The target was the MepB protein from Enterococcus.

Target sequence: MTALLKMHHIAGPTKIQTERQNSVYEGMTFVVGNTTFRSRLAKKTPKKKGYFTALWEQPHEKNQAYSLSGYPDKLMITVLDGKQKGQFVFPSSVLVANGIIKTETTAGKMAFRVYPPWVQDLNPTASRTQNWQTPYSLDLSEPLKQTETLEKFYFH

Starting binder sequence: MSDEEFIQNFKSFFDSLEKKKDIKGLLALLAEARYVLSYVASPNDLDLFLEYELDLKDDVNDGGSVEFILELAKETFDFFIYVLEKVFSQ

In silico complex, binder last:
Amino acid sequence: MTALLKMHHIAGPTKIQTERQNSVYEGMTFVVGNTTFRSRLAKKTPKKKGYFTALWEQPHEKNQAYSLSGYPDKLMITVLDGKQKGQFVFPSSVLVANGIIKTETTAGKMAFRVYPPWVQDLNPTASRTQNWQTPYSLDLSEPLKQTETLEKFYFH
Amino acid sequence: MSDEEFIQNFKSFFDSLEKKKDIKGLLALLAEARYVLSYVASPNDLDLFLEYELDLKDDVNDGGSVEFILELAKETFDFFIYVLEKVFSQ
Repeated sequence: MTALLKMHHIAGPTKIQTERQNSVYEGMTFVVGNTTFRSRLAKKTPKKKGYFTALWEQPHEKNQAYSLSGYPDKLMITVLDGKQKGQFVFPSSVLVANGIIKTETTAGKMAFRVYPPWVQDLNPTASRTQNWQTPYSLDLSEPLKQTETLEKFYFH
Repeated sequence: MSDEEFIQNFKSFFDSLEKKKDIKGLLALLAEARYVLSYVASPNDLDLFLEYELDLKDDVNDGGSVEFILELAKETFDFFIYVLEKVFSQ
């Protein structure tokens, strides 16, 4: 991620903090410019298509879904699957709308799957999930073309 | 309540719900299992349970066969019991 941003003349991430509770998924937070990010590396699992990540915190004694209060501006999910590489950058508002982040009216989720556009033949539930995720996805399997497009994708 | 009694209570509930093919009851029991693991499980064990539970819920939503749903619920529950037994042996 850092090398990608530097190659396109975007300021590198600062205030990088590891989130050890999700270390298998390389959990961290960071800042790029004025935008705050939470990050995970999603992983393939044996029985289902798509890529799984945990997304929970332990503010006290119990692990739980993240709440909206104090949540970063965006969630970045990276997928590295051989030659297929991609990223999602979800605004926190999209995560709320899709029940990922806990609010007063929703329980949130402690884990979820991402479905990059290259994943095909999905069941109905996964297909609906891919549909709302796709606008926020970037395919990194091929060379990137324009800095303006990347800035719009990551920050807007 | 002893550790062994705690485990047996869960097993008894699961067995009863499985016999009745009570899918909603099984999901509720597994949500209670998630609550317990949220306090005691290692991050890796919790994450694997969350994967099992997410996959089960997706299959229920897509109308998977009752037989397949029960099989997946049993797999998820057996993993929960395995984690509890590991935690209690420490």

All structures and effects on binding described here are a prediction model's estimates, presumably reasonable but not measured.

## Step 1: Y39K, D55E, D59Y

The binder substitutions Y39K, D55E and D59Y were computed to be strongly unfavorable relative to the start. Binder Y39 had rested against target E61 and K62, while D55 and D59 formed salt bridges with target R113 and K48, respectively. The variant could not be placed reliably, perhaps partly because these charge pairs were disturbed.

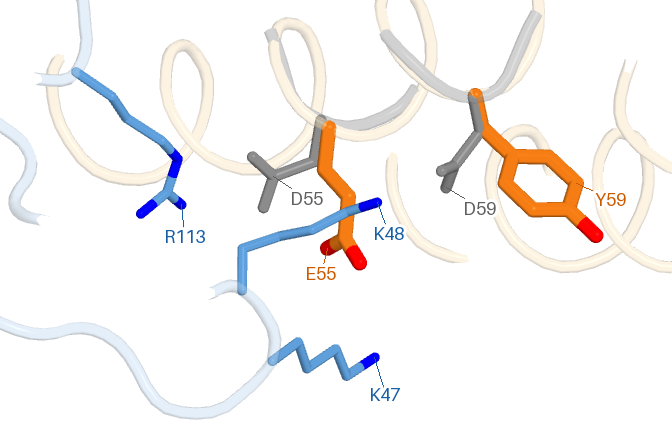
D55E and D59Y overlaid on the earlier pose near target K48 and R113, with old side chains gray, new ones orange and target residues blue. Here and below, any dashes link polar atoms that lie close in one sampled model; some don't hold up in repeat predictions, and the text doesn't count them.

## Step 2: L46A, E51N, D62E

Together, L46A, E51N and D62E were expected to reduce affinity greatly. Binder L46 had touched target W56 and N63, E51 had paired with target R113, and D62 had hydrogen-bonded to target N123 and T125. No dependable binding mode remained, plausibly reflecting lost nonpolar surface and charge.

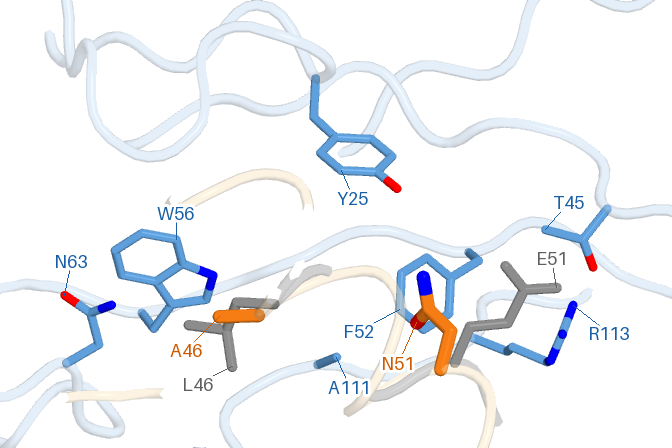
E51N and L46A overlaid on the earlier pose near target W56, N63 and R113.

## Step 3: L54D, D62N

Combining L54D with D62N was expected to hurt badly. Binder L54 had nestled against target F52, F112 and R113, a partly aromatic patch where aspartate would probably be costly to bury. D62N also removed a charge beside target T125, and the modelled complex became uncertain.

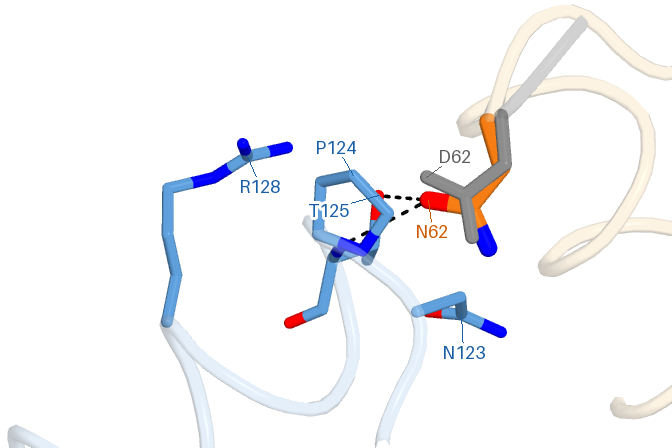
D62N beside target N123, P124 and T125.

## Step 4: D55L, E75D

D55L with E75D was computed to be highly unfavorable. Binder D55 and E75 had formed salt bridges with target R113 and K47, respectively. Leucine cannot form one, and the shorter aspartate may have fallen out of reach, though no trustworthy pose confirmed this.

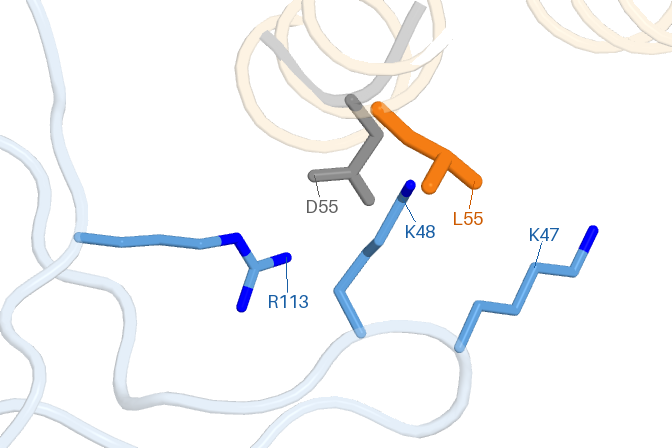
D55L overlaid on the earlier pose near target K48 and R113.

## Step 5: R34Y, Y39Q, L50M

A large reduction in affinity was expected from R34Y, Y39Q and L50M. Binder R34 had only grazed target M110, whereas L50 lay against target M110 and A111, and Y39 against target E61 and K62. Without a reliable structure, the cause remained open.

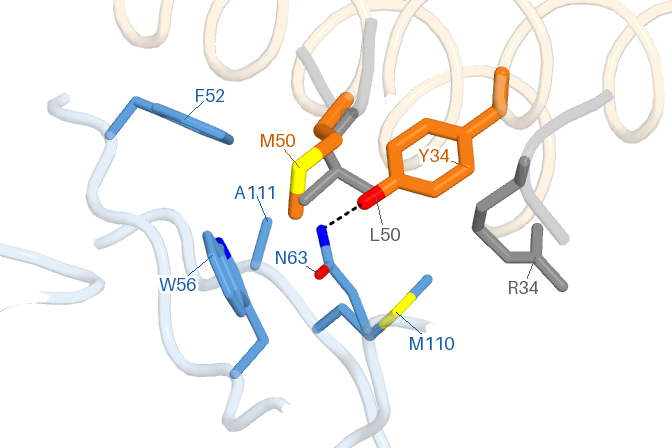
L50M and R34Y near target M110 and A111.

## Step 6: E18Y, E51L, L54F

The set E18Y, E51L and L54F was expected to hurt severely. Binder E18 had made no consistent contact, so the likelier causes were the loss of E51's bridge to target R113 or crowding of target F52 and F112 by phenylalanine. The variant's placement was unresolved.

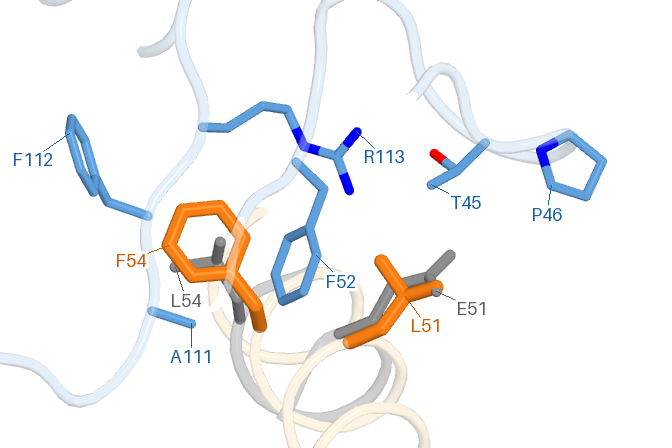
L54F and E51L near target F52, F112 and R113.

## Step 7: L46R, D59I

Introducing L46R and D59I was computed to be very unfavorable. Arginine replaced a nonpolar neighbor of target W56, and isoleucine removed an acid paired with target K48. No convincing complex emerged, possibly because a more positive binder suited this basic surface poorly.

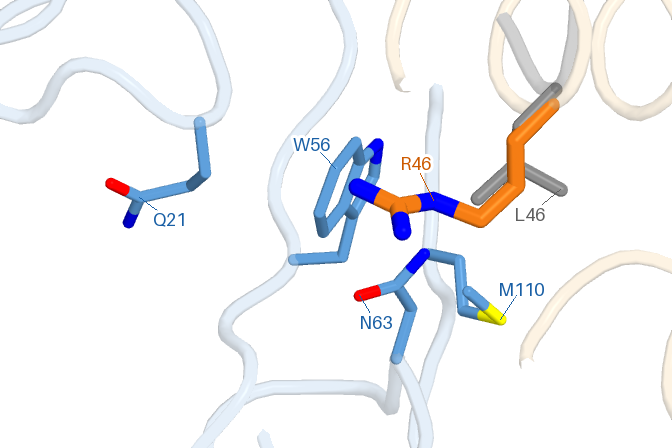
L46R overlaid on the earlier pose near target W56 and N63.

## Step 8: S38Q, L50F, E51R

S38Q, L50F and E51R were expected to reduce affinity sharply, leaving the start as the current lead. Binder S38 had hydrogen-bonded to target N63, and L50 had adjoined target M110. Added bulk, or charge reversal opposite target R113, might explain why no clear pose was found.

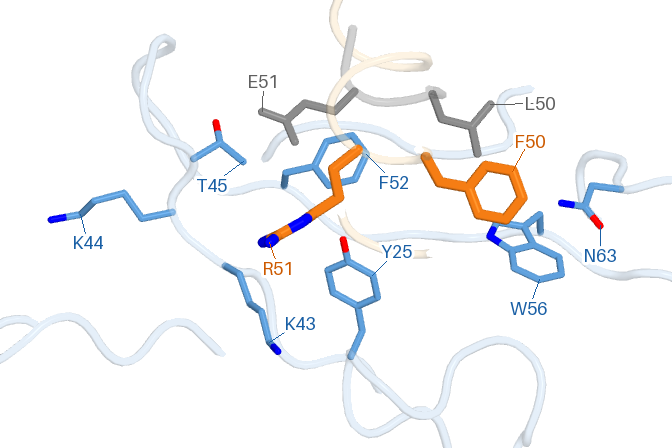
E51R and L50F near target T45, F52 and W56.

## Step 9: S38D, D58Q

The pair S38D and D58Q was expected to enhance affinity, and the variant became the current lead. Binder D58 had merely brushed target Y115 and T125, but Q58 hydrogen-bonded to target Y115 and N123 and lay against N123 and T125. Binder D38 kept only its backbone bonds to target N63.

Elsewhere, binder N61 gained a hydrogen bond to target T125, while E51 and D62 lost theirs to target T45 and N123, respectively. Glutamine's longer reach may have helped, but neither substitution was tested alone.

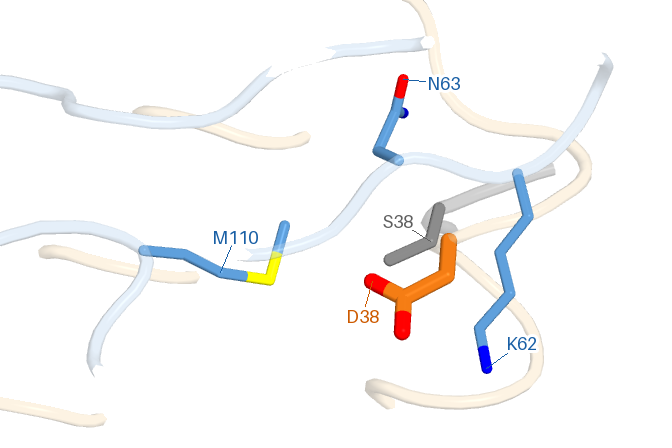
S38D beside target K62 and N63.

## Step 10: D38S, D47N, D62N

Applied to the new lead, D38S, D47N and D62N were computed to be strongly unfavorable. Binder D47 had hydrogen-bonded to target W56, and D62 to target T125. Serine had already been accommodated beside target N63, so neutralizing the acids seemed the likelier reason that the pose became unreliable.

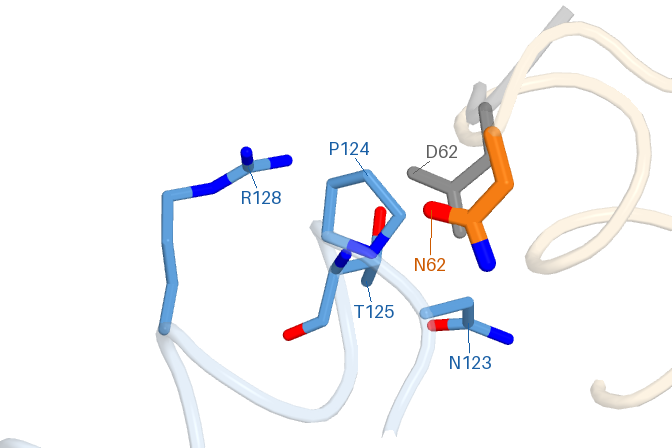
D62N overlaid on the earlier pose near target N123 and T125.

## Step 11: Y39F, L50I

Y39F and L50I were expected to hurt greatly. One removed a hydroxyl from the ring beside target K62, and the other moved a side-chain branch beside target M110 and A111. The earlier contacts did not explain why such modest changes left no credible pose.

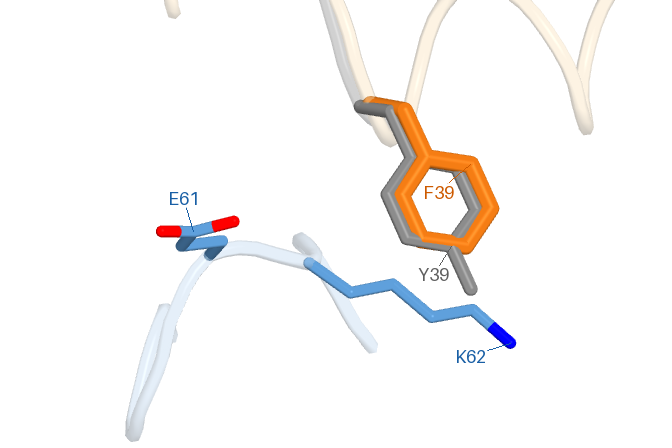
Y39F overlaid on the earlier pose near target E61 and K62.

## Step 12: L46F, Q58D, N61E

The combination of L46F, Q58D and N61E was computed to be unfavorable. Binder F46 kept contact with target W56 and N63 and added M110, while binder E61 traded a hydrogen bond to target T125 for a bridge to R128. However, binder D58 lost the bonds to target Y115 and N123, D38 bonded differently to target N63, and L54 left target R113. These changes apparently outweighed the gains.

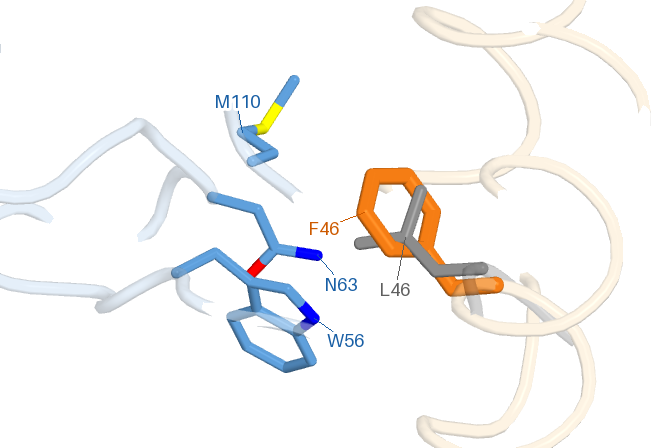
L46F near target W56, N63 and M110.

## Step 13: D38S, L46F, Q58E

D38S, L46F and Q58E were expected to enhance affinity greatly, and all were carried forward in the current lead. Binder E58 lost the hydrogen bond to target Y115 but kept that to N123 and added a salt bridge with K48. Glutamate presumably combined glutamine's reach with a useful charge.

Binder S38 sat against target N63, retaining the bond between their backbones. As in step 12, binder F46 and R34 reached target M110 and L54 left target R113, so phenylalanine alone could not explain the contrasting outcomes.

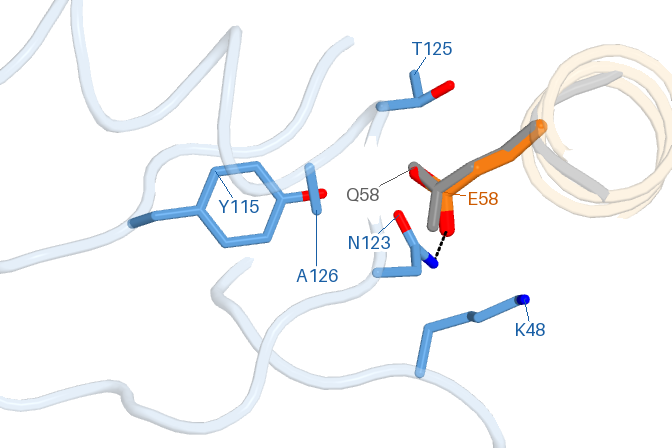
Q58E near target K48, Y115, N123 and T125.

## Step 14: D47Y, E58T

Pairing D47Y with E58T was expected to hurt substantially. The binder adopted a different pose, in which Y47 touched target W56 and M110 and hydrogen-bonded to N63, giving up aspartate's contact with Y25 and bond to W56. Binder T58 touched only target T125, probably lacking the length and charge to replace glutamate.

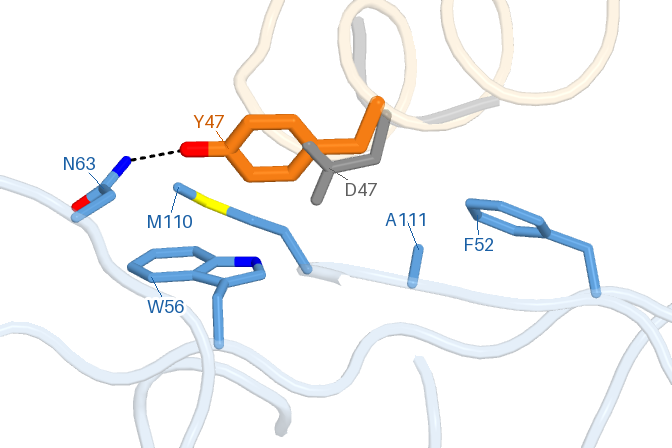
D47Y near target W56, N63 and M110, with the old binder overlaid on the new pose.

## Step 15: D47I, L54I, D62G

Affinity was expected to fall steeply with D47I, L54I and D62G. These removed the side chains that had hydrogen-bonded to target W56 and T125 and reshaped the one facing target F52 and F112. Any of them could have contributed to the uncertain placement.

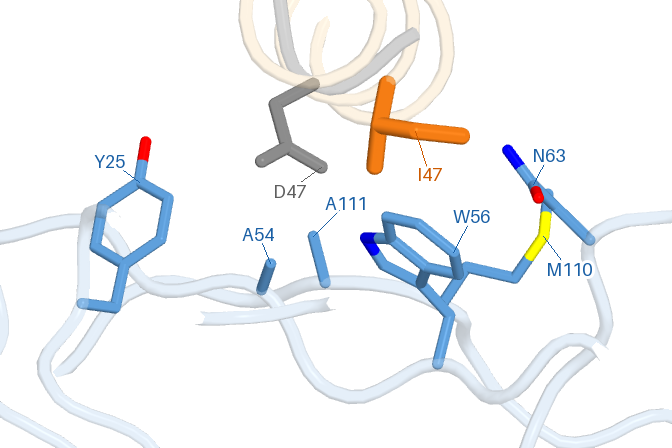
D47I near target Y25 and W56.

## Step 16: N44G, L54A

N44G and L54A were computed to be highly unfavorable. Binder N44 had scarcely reached target V24, whereas L54 lay against target F52 and F112. No reliable complex was predicted: alanine probably covered too little of that patch, although glycine might also have loosened the binder's third helix.

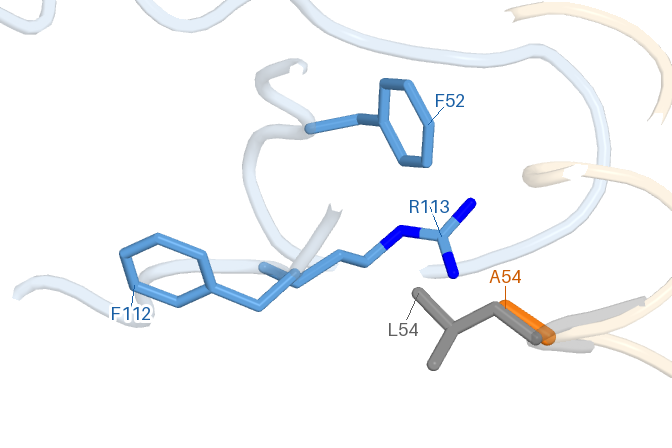
L54A overlaid on the earlier pose near target F52 and F112.

## Step 17: S38Q, D59E

S38Q with D59E was expected to reduce affinity markedly. Binder Q38 touched target K62 and N63 and still hydrogen-bonded to N63, but no longer backbone to backbone, while E59 lost the bridge to target K48. Binder Y39 also parted from target E61 and K62, and P43 from target W56. New interactions, including bridges from binder E51 and D62 to target R113 and R128, evidently did not compensate.

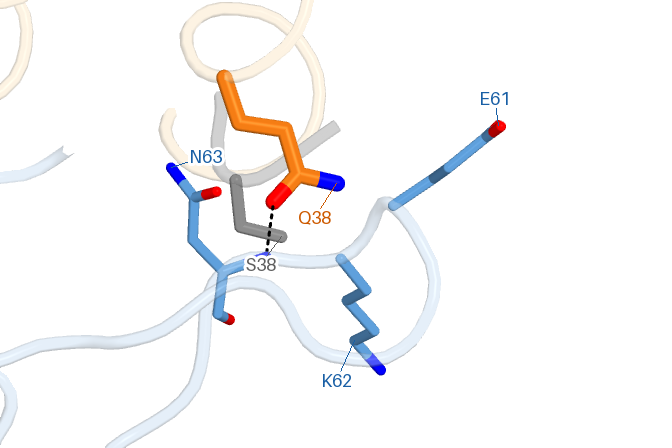
S38Q near target E61, K62 and N63.

## Step 18: L50F, D55E

The substitutions L50F and D55E were expected to hurt badly. Binder L50 had fitted against target M110 and A111, and D55 had paired with target R113. Charge was preserved yet the pose became doubtful, suggesting that size or shape mattered at one or both positions.

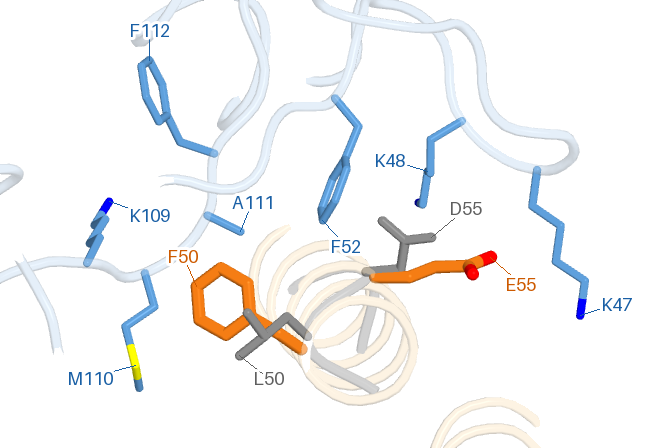
D55E and L50F overlaid on the earlier pose near target K48, M110 and A111.

## The resulting design

The best design came from step 13. It differed from the start only by L46F and D58E and was predicted to bind far better.

Final sequence: MSDEEFIQNFKSFFDSLEKKKDIKGLLALLAEARYVLSYVASPNDFDLFLEYELDLKEDVNDGGSVEFILELAKETFDFFIYVLEKVFSQ

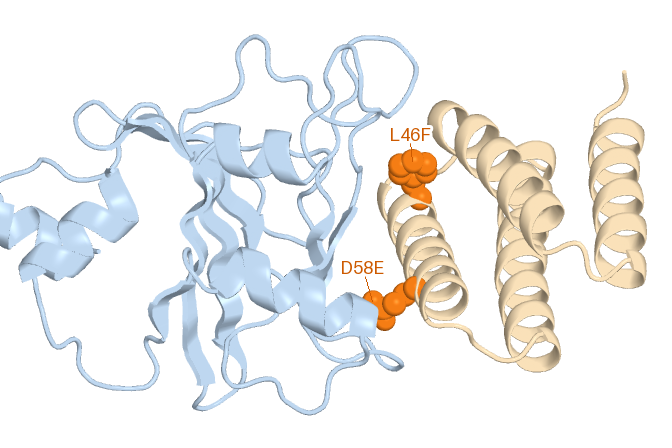
The final complex, with the target pale blue, the binder pale orange and side chains differing from the start as orange spheres.

The predictions favored an interface carried by the binder's third helix, with a nonpolar center: F46 against target W56 and M110, L50 against target M110 and A111, and L54 against target F52 and F112. Around it they favored acids, with binder D55 bridging to target R113, E58 and D59 to target K48, and D47 and D62 hydrogen-bonding to target W56 and T125. Neighboring helices contributed a small S38 beside target N63, Y39 against target K62, and E75 paired with target K47.

Length appeared to matter alongside charge, since the preferred design had glutamate at binder position 58 but aspartate at 55, 59 and 62. The predictions disfavored variants that removed the acids at 47, 51, 55, 59 or 62, replaced Y39, L50 or L54, or put glutamine at 38. Because substitutions always came in groups, these preferences for individual positions remained inferences.